# Substitutions in a minibinder against a mycobacterial anti-anti-sigma factor

The target was an anti-anti-sigma factor from Mycobacteriaceae.

Target sequence: MSLSLTITTAGGSACLRVAGELDYQNTTELVTAVSQLITQQPAPTQIHLDFSELVFCDSAGLSGLLLVHRQTDQAGIELHLDQRPLVLDRLLHTTGTYEHLVTSVGRETATADPQGRNDTRPGETRVR

Starting binder: MSIREELKEILKQLLKQPPFQNLDALEELLDFIMKKVKGDPEYEEVKKLAKKALDKVKRLKKN

Backbone model:
């Protein structure tokens, strides 16, 4: 009943199903699993966390999600929090982290970031 | 159950638990909470708890 993680990969995406309870006792398992995906060769371009079977998450679990978000952001990998149950959405809204974790996917497409001079660099990172 | 009471419970639990392994992520969470309640007198007790937790995290990061 504690935490169960299942990885499926296809087409440059990885899906990590996060089932059960995410709390201070097992947050490290989630962080480690994502770190391993990030270090794959080739690394995925998107990681989807599937929360359809998540039944509990506390602030320690949320801190783990923030760390995962930071790591994927630093690696230029899109992080998607899919199928969020009410228990998770309520925690995200209550703490003020919803926009940061849920709606900032592809945040480098926001506004006036200047690709406006044409491709200063073809490999320009999207994390800006 | 109000957002104010939920935030107080979150912060009390953070103050009771042993240090997290990812102090930077905990600091980031506390910054989000502080930003959320900034300037709202209804959240004064939440702000005091969050500052206490943030001070604890910052001291732990210096050690």
């Amino acid at each position: 009943m504690s935490l169960s993680l299942t990885i499926t990969t296809a087409g440059g995406s990885a899906c990590l199903r996060v089932a059960g309870e995410l709390d201070y006792q097992n947050t490290t398992e989630l962080v480690t699993a994502v770190s391993q995906l990030i270090t794959q060769q080739p690394a995925p371009t998107q990681i989807h966390l599937d929360f359809s079977e998540l039944v509990f998450c506390d602030s320690a679990g949320l801190s783990g999600l923030l760390l995962v978000h930071r790591q994927t952001d630093q690696a230029g990998i899109e992080l998607h929090l899919d199928q969020r149950p009410l228990v998770l959405d309520r925690l995200l809204h209550t703490t003020g982290t919803y926009e940061h974790l849920v709606t900032s996917v592809g945040r480098e497409t926001a506004t006036a970031d200047p690709q406006g001079r044409n491709d200063t660099r073809p490999g320009e990172t999207r994390v800006r | 159950m109000s957002i104010r009471e939920e935030l107080k419970e979150i912060l009390k639990q953070l103050l009771k638990q042993p240090p997290f392994q990812n102090l930077d992520a905990l600091e980031e969470l506390l910054d989000f909470i502080m930003k959320k309640v900034k300037g709202d007198p209804e959240y004064e007790e939440v702000k005091k708890l969050a500052k206490k937790a943030l001070d604890k995290v910052k001291r732990l990061k210096k050690n």

Nothing was measured in an assay; all structures and effects on binding were model predictions.

## Design 1: E6->S and F32->Y

Binder E6, in helix 1, had formed a salt bridge with target R90 and a hydrogen bond to T94, while binder F32, in helix 2, lay against target T97 and H100. The modelled interface deteriorated sharply. No reliable pose emerged. Serine's lack of charge may have mattered, but its effect could not be separated from that of tyrosine's added hydroxyl.

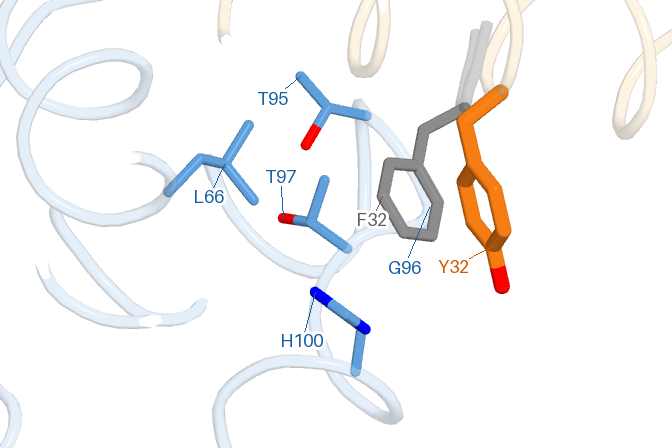
F32->Y overlaid on the earlier pose near target T97 and H100, with the old side chain gray, the new one orange and target residues blue. Each close-up shows one of several predicted models, with close polar atoms joined by dashes; only those that persist from model to model count as bonds in the text.

## Design 2: E28->R

In helix 2, binder E28 had paired with target R70 and rested on L66. Reversing its charge was computed to be highly unfavorable. The binder could not be placed with confidence, probably because an attraction to R70 had become a repulsion.

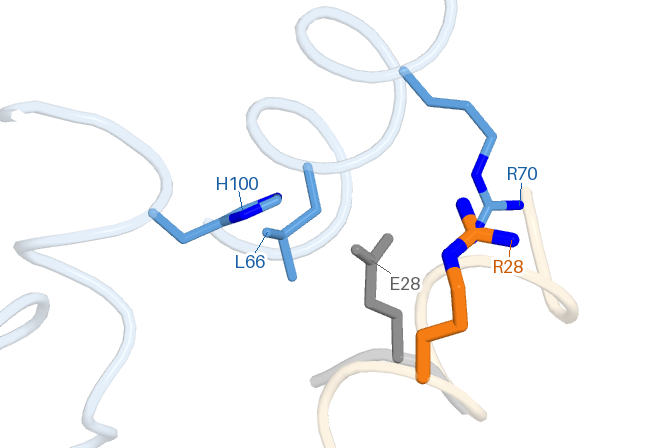
E28->R overlaid on the earlier pose, with target L66, R70 and H100.

## Design 3: K16->E and F20->M

Binder K16, in helix 1, had made no lasting contact, and loop residue F20 had leaned on target A60. The modelled interface improved, and this design became the incumbent. Neither new side chain held a steady contact, but binder Q17 now met target Y24. Removing the rigid ring may have let the loop settle, although the charge change could also have contributed.

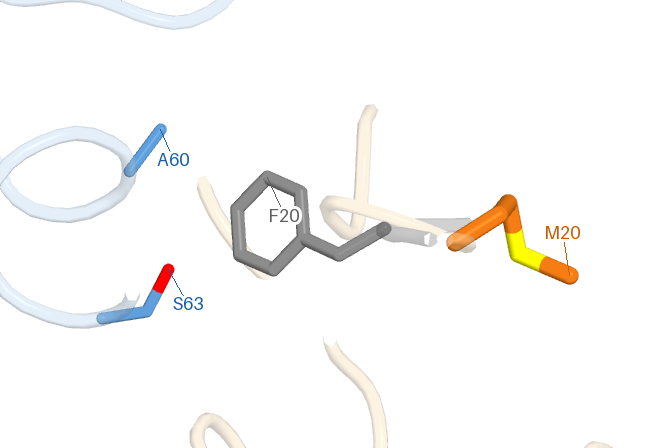
F20->M beside target A60 and S63.

## Design 4: I10->M and K36->S

Binder I10, in helix 1, had only grazed target S59, L91, T94 and T95. Binder K36, in helix 2, had hydrogen-bonded to the backbone of target H93 and lain along T94 and T95. The pair was predicted to be severely damaging. The binder adopted a different pose, with M10 brushing target S63 and S36 lacking a stable partner. Serine was probably too short to replace lysine, and methionine may have disturbed the helix packing.

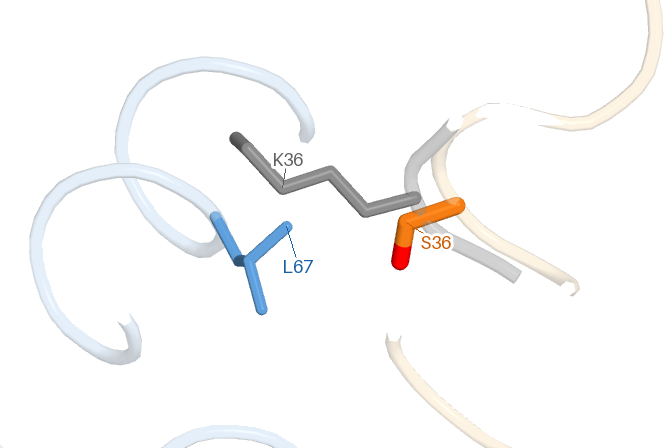
K36->S near target L67, with the old binder overlaid on the new pose.

## Design 5: K36->R

Arginine replaced the binder lysine that had reached target H93, T94 and T95. The score was essentially unchanged, and the incumbent stayed. R36 preserved those contacts and added a hydrogen bond to the T94 backbone. Either long, positive side chain seemed to suit the carbonyls at this target helix's end.

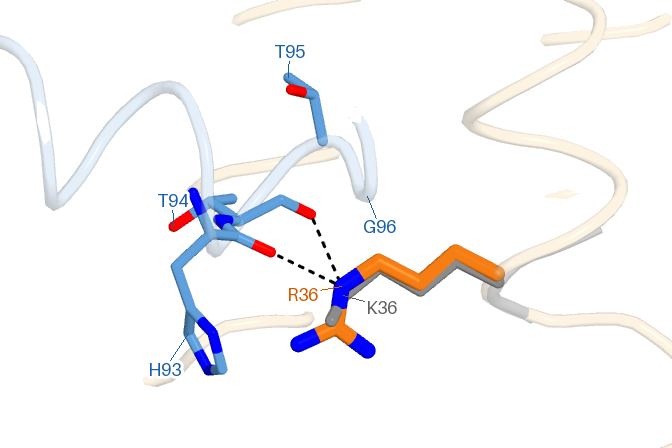
K36->R with target H93 through G96.

## Design 6: N22->L

Binder loop residue N22 had made only glancing contact with target T27, S63, G64 and L67. Leucine was superior by the score and joined E16 and M20 in the incumbent. L22 nestled against target T27 and S63, while binder P19 gained contact with target Y24, and binder Q21 with target T28. A nonpolar side chain likely filled this patch without the cost of stripping water from an amide, helping seat the loop.

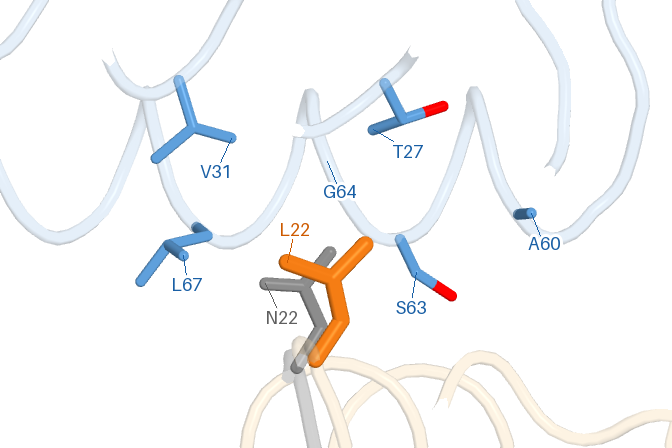
N22->L among target T27, S63, G64 and L67.

## Design 7: I10->V and Q21->F

Binder I10 had skimmed target S59, L91, T94 and T95, and the binder's loop residue Q21 had rested on target T28. This design was far inferior by the score. V10 kept only faint contact with S59 and L91, although F21 covered target T27 and T28 and binder L22 gained target G64 and L67. Valine may have left a gap that outweighed the extra loop contacts, but neither substitution was tested alone.

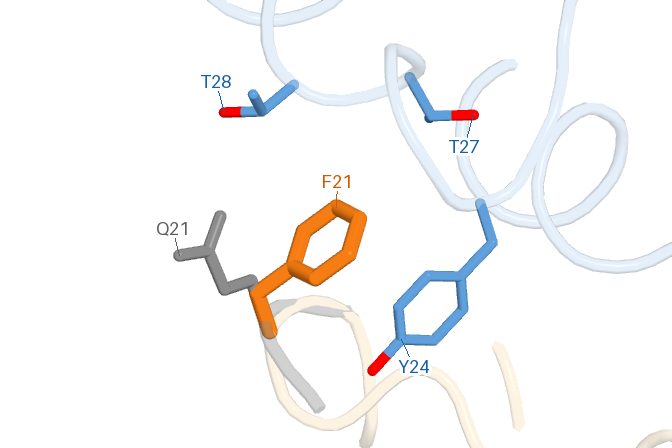
Q21->F with target Y24, T27 and T28.

## Design 8: E6->Q and K36->R

Binder E6 had engaged target R90 and T94, and binder K36 the target's H93 through T95. The substitutions were predicted to be tolerated, without gain, and were not kept. Q6 retained the T94 hydrogen bond but lost the salt bridge, and binder M1 lost its backbone hydrogen bond to R90. R36 bonded to the H93 and T94 backbones. The R90 interactions thus appeared dispensable, at least alongside R36.

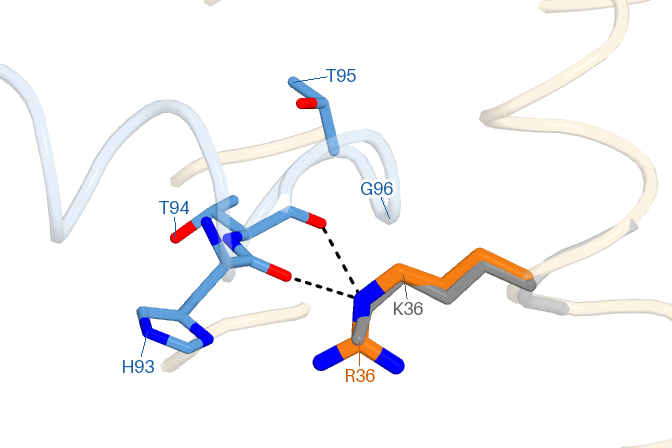
K36->R beside target H93, T94, T95 and G96.

## Design 9: E28->D and L29->V

In binder helix 2, E28 had paired with target R70, and its neighbor L29 had sat against target L62, L66 and T95. Shortening both was computed to be strongly unfavorable. D28 kept the salt bridge, while V29 touched target L62, S63 and L66 but no longer T95. Reduced reach may have been responsible, as may the poorer helix-forming tendency of both new residues.

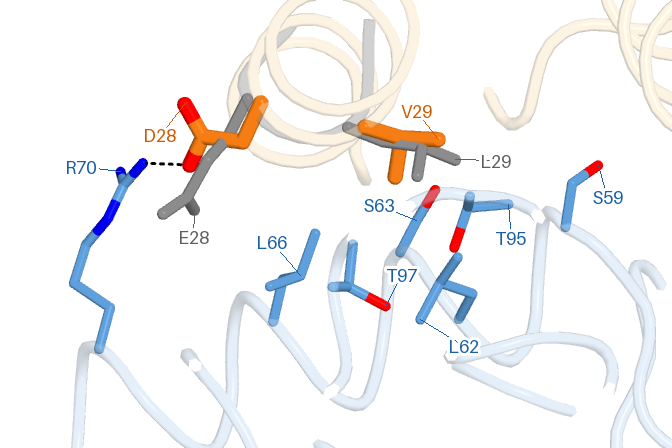
E28->D and L29->V facing target L62, S63, L66, R70 and T95.

## Design 10: K36->R

Binder K36, still contacting target H93, T94 and T95, was replaced alone, now with L22 present. The modelled interface held level, so lysine remained. R36 added the T94 backbone bond and contact with target G96, and binder F32 reached target L66. The contacts did not explain why these additions brought no advantage.

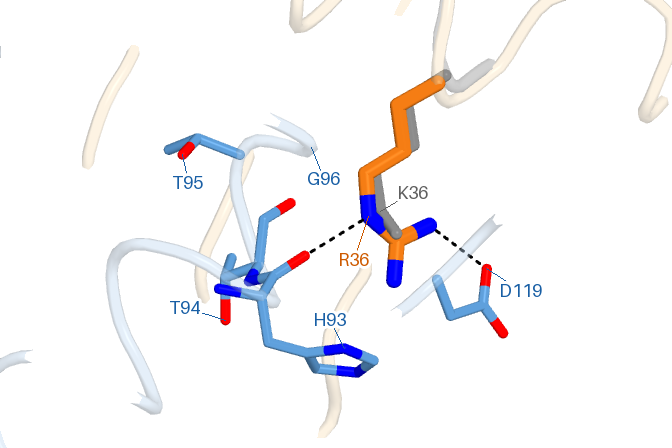
K36->R with target H93 through G96 and D119.

## Design 11: Q17->R and Q21->F

These binder loop glutamines had rested on target Y24 and T28, respectively. Their replacement was computed to be about neutral, leaving the incumbent in place. Each new residue kept the same partner. Binder L22 gained target G64 and L67, and binder E28 hydrogen-bonded to target H100. Tolerance of F21 here suggested that I10->V had been the likelier problem in design 7.

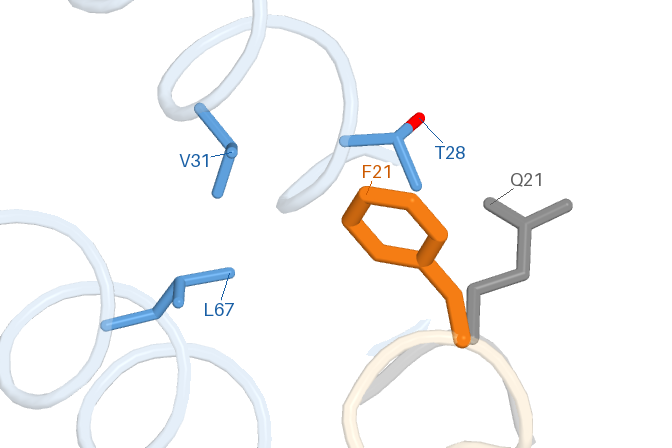
Q21->F near target T28, V31 and L67.

## Design 12: Q17->I and K36->Q

Binder Q17 had touched target Y24, and binder K36 had stretched across target T94 and T95 to the H93 backbone. A large deterioration of the modelled interface followed. I17 still met Y24, and Q36 kept the H93 bond but lost the threonine packing. Binder Q13 gained a hydrogen bond to target D58, while binder P19 left target A60. Losing lysine's length and charge was a plausible cause, as was a shift in the loop.

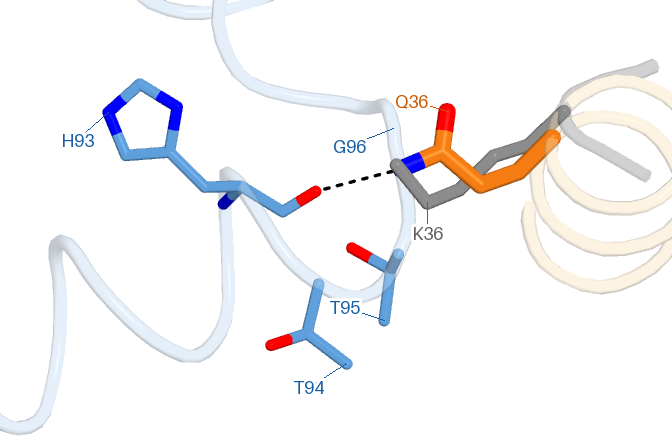
K36->Q with target H93 through G96.

## Design 13: I33->V

Binder I33, in helix 2, had pressed against target T95. Valine was roughly equivalent by the score and was not carried forward. It still reached T95, suggesting that isoleucine's extra carbon contributed little.

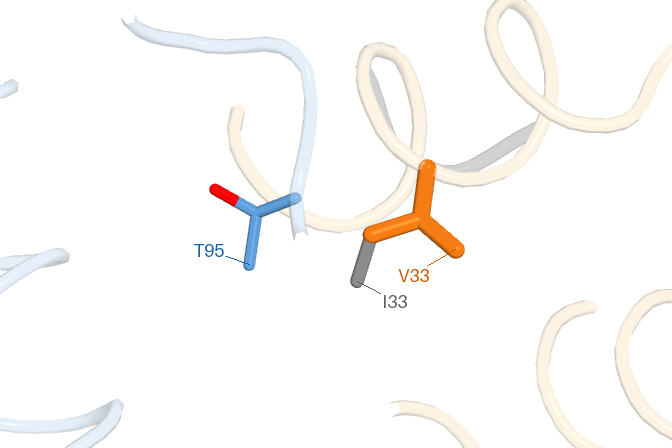
I33->V beside target T95.

## Design 14: P19->I and E28->D

Binder loop residue P19 had lain against target Y24 and A60, and binder E28 had bridged to target R70. The combination was predicted to be very damaging. It yielded no dependable pose from which to read contacts. Proline may have been shaping the loop, though D28 had also been present in the unfavorable design 9.

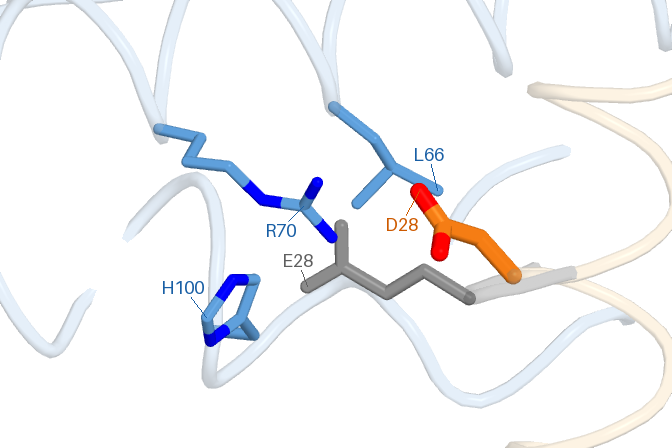
E28->D superimposed on the earlier pose, with target L66, R70 and H100.

## Design 15: Q21->N and E28->G

Binder Q21 had contacted target T28, and binder E28 had offered its carboxylate to target R70. By the score, the result was greatly inferior. The binder's placement became uncertain. Glycine removed the charge and probably loosened helix 2, although the shorter N21 could have shared the blame.

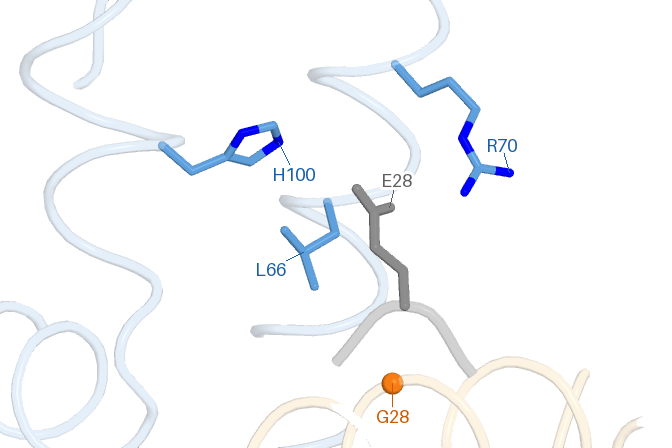
E28->G superimposed on the earlier pose, near target L66, R70 and H100.

## Design 16: P19->T and F32->Q

Binder P19 had fitted against target Y24 and A60, and binder F32 against target T97 and H100. The modelled interface deteriorated greatly. T19 only brushed its partners, and binder L22 lost target S63. Q32 kept its contacts, binder E28 hydrogen-bonded to target H100, and binder K36 reached target G96. A looser loop, the loss of aromatic surface, or both could have accounted for the decline.

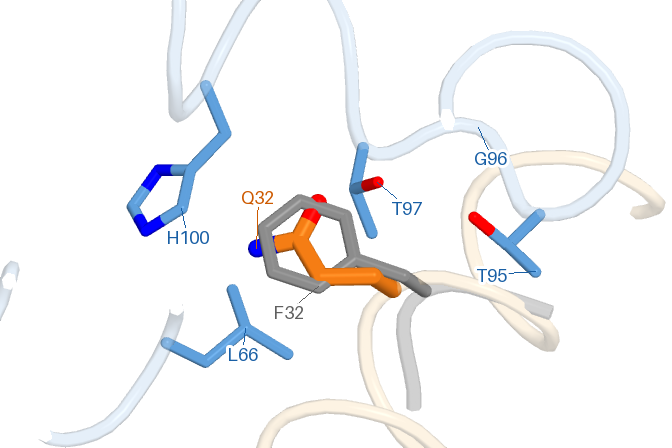
F32->Q with target L66, T97 and H100.

## The final incumbent

Design 6 was the best overall, carrying K16->E, F20->M and N22->L. It was superior to the start by the score, and its interface was confidently predicted.

Final binder: MSIREELKEILKQLLEQPPMQLLDALEELLDFIMKKVKGDPEYEEVKKLAKKALDKVKRLKKN

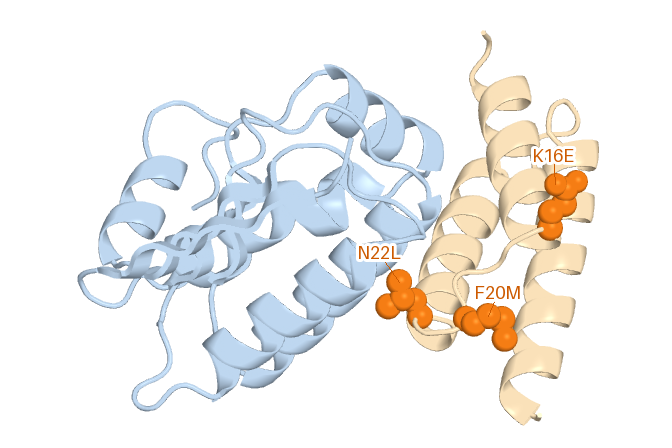
The whole final complex, with the target pale blue, the binder pale orange and the side chains changed from the start as orange spheres.

## What the predictions favored

In the binder loop, the predictions favored leucine at 22 against target T27 and S63, the only gain traced to a single substitution. E16 and M20 were advantageous as a pair. Proline at 19, against target Y24 and A60, appeared worth keeping, whereas binder positions 17 and 21 accepted arginine and phenylalanine together.

Along binder helix 2, the favored pattern was glutamate at 28 opposite target R70, leucine at 29 against target L62, L66 and T95, and phenylalanine at 32 over target T97 and H100. Binder position 33 took isoleucine or valine, and 36 suited lysine or arginine, long enough to cross target T95 and bond to the H93 backbone. In helix 1, binder L7 rested on target T94 and T95, and binder L14 on target S59, though neither was varied. Isoleucine seemed preferable at 10, and a side chain able to hydrogen-bond to target T94 at 6.

The clearest thing to avoid was a positive charge facing target R70. Designs that shortened binder residues 6, 10, 28, 29 or 36, or replaced P19 or F32, were also computed to be strongly unfavorable, although that evidence came from paired substitutions.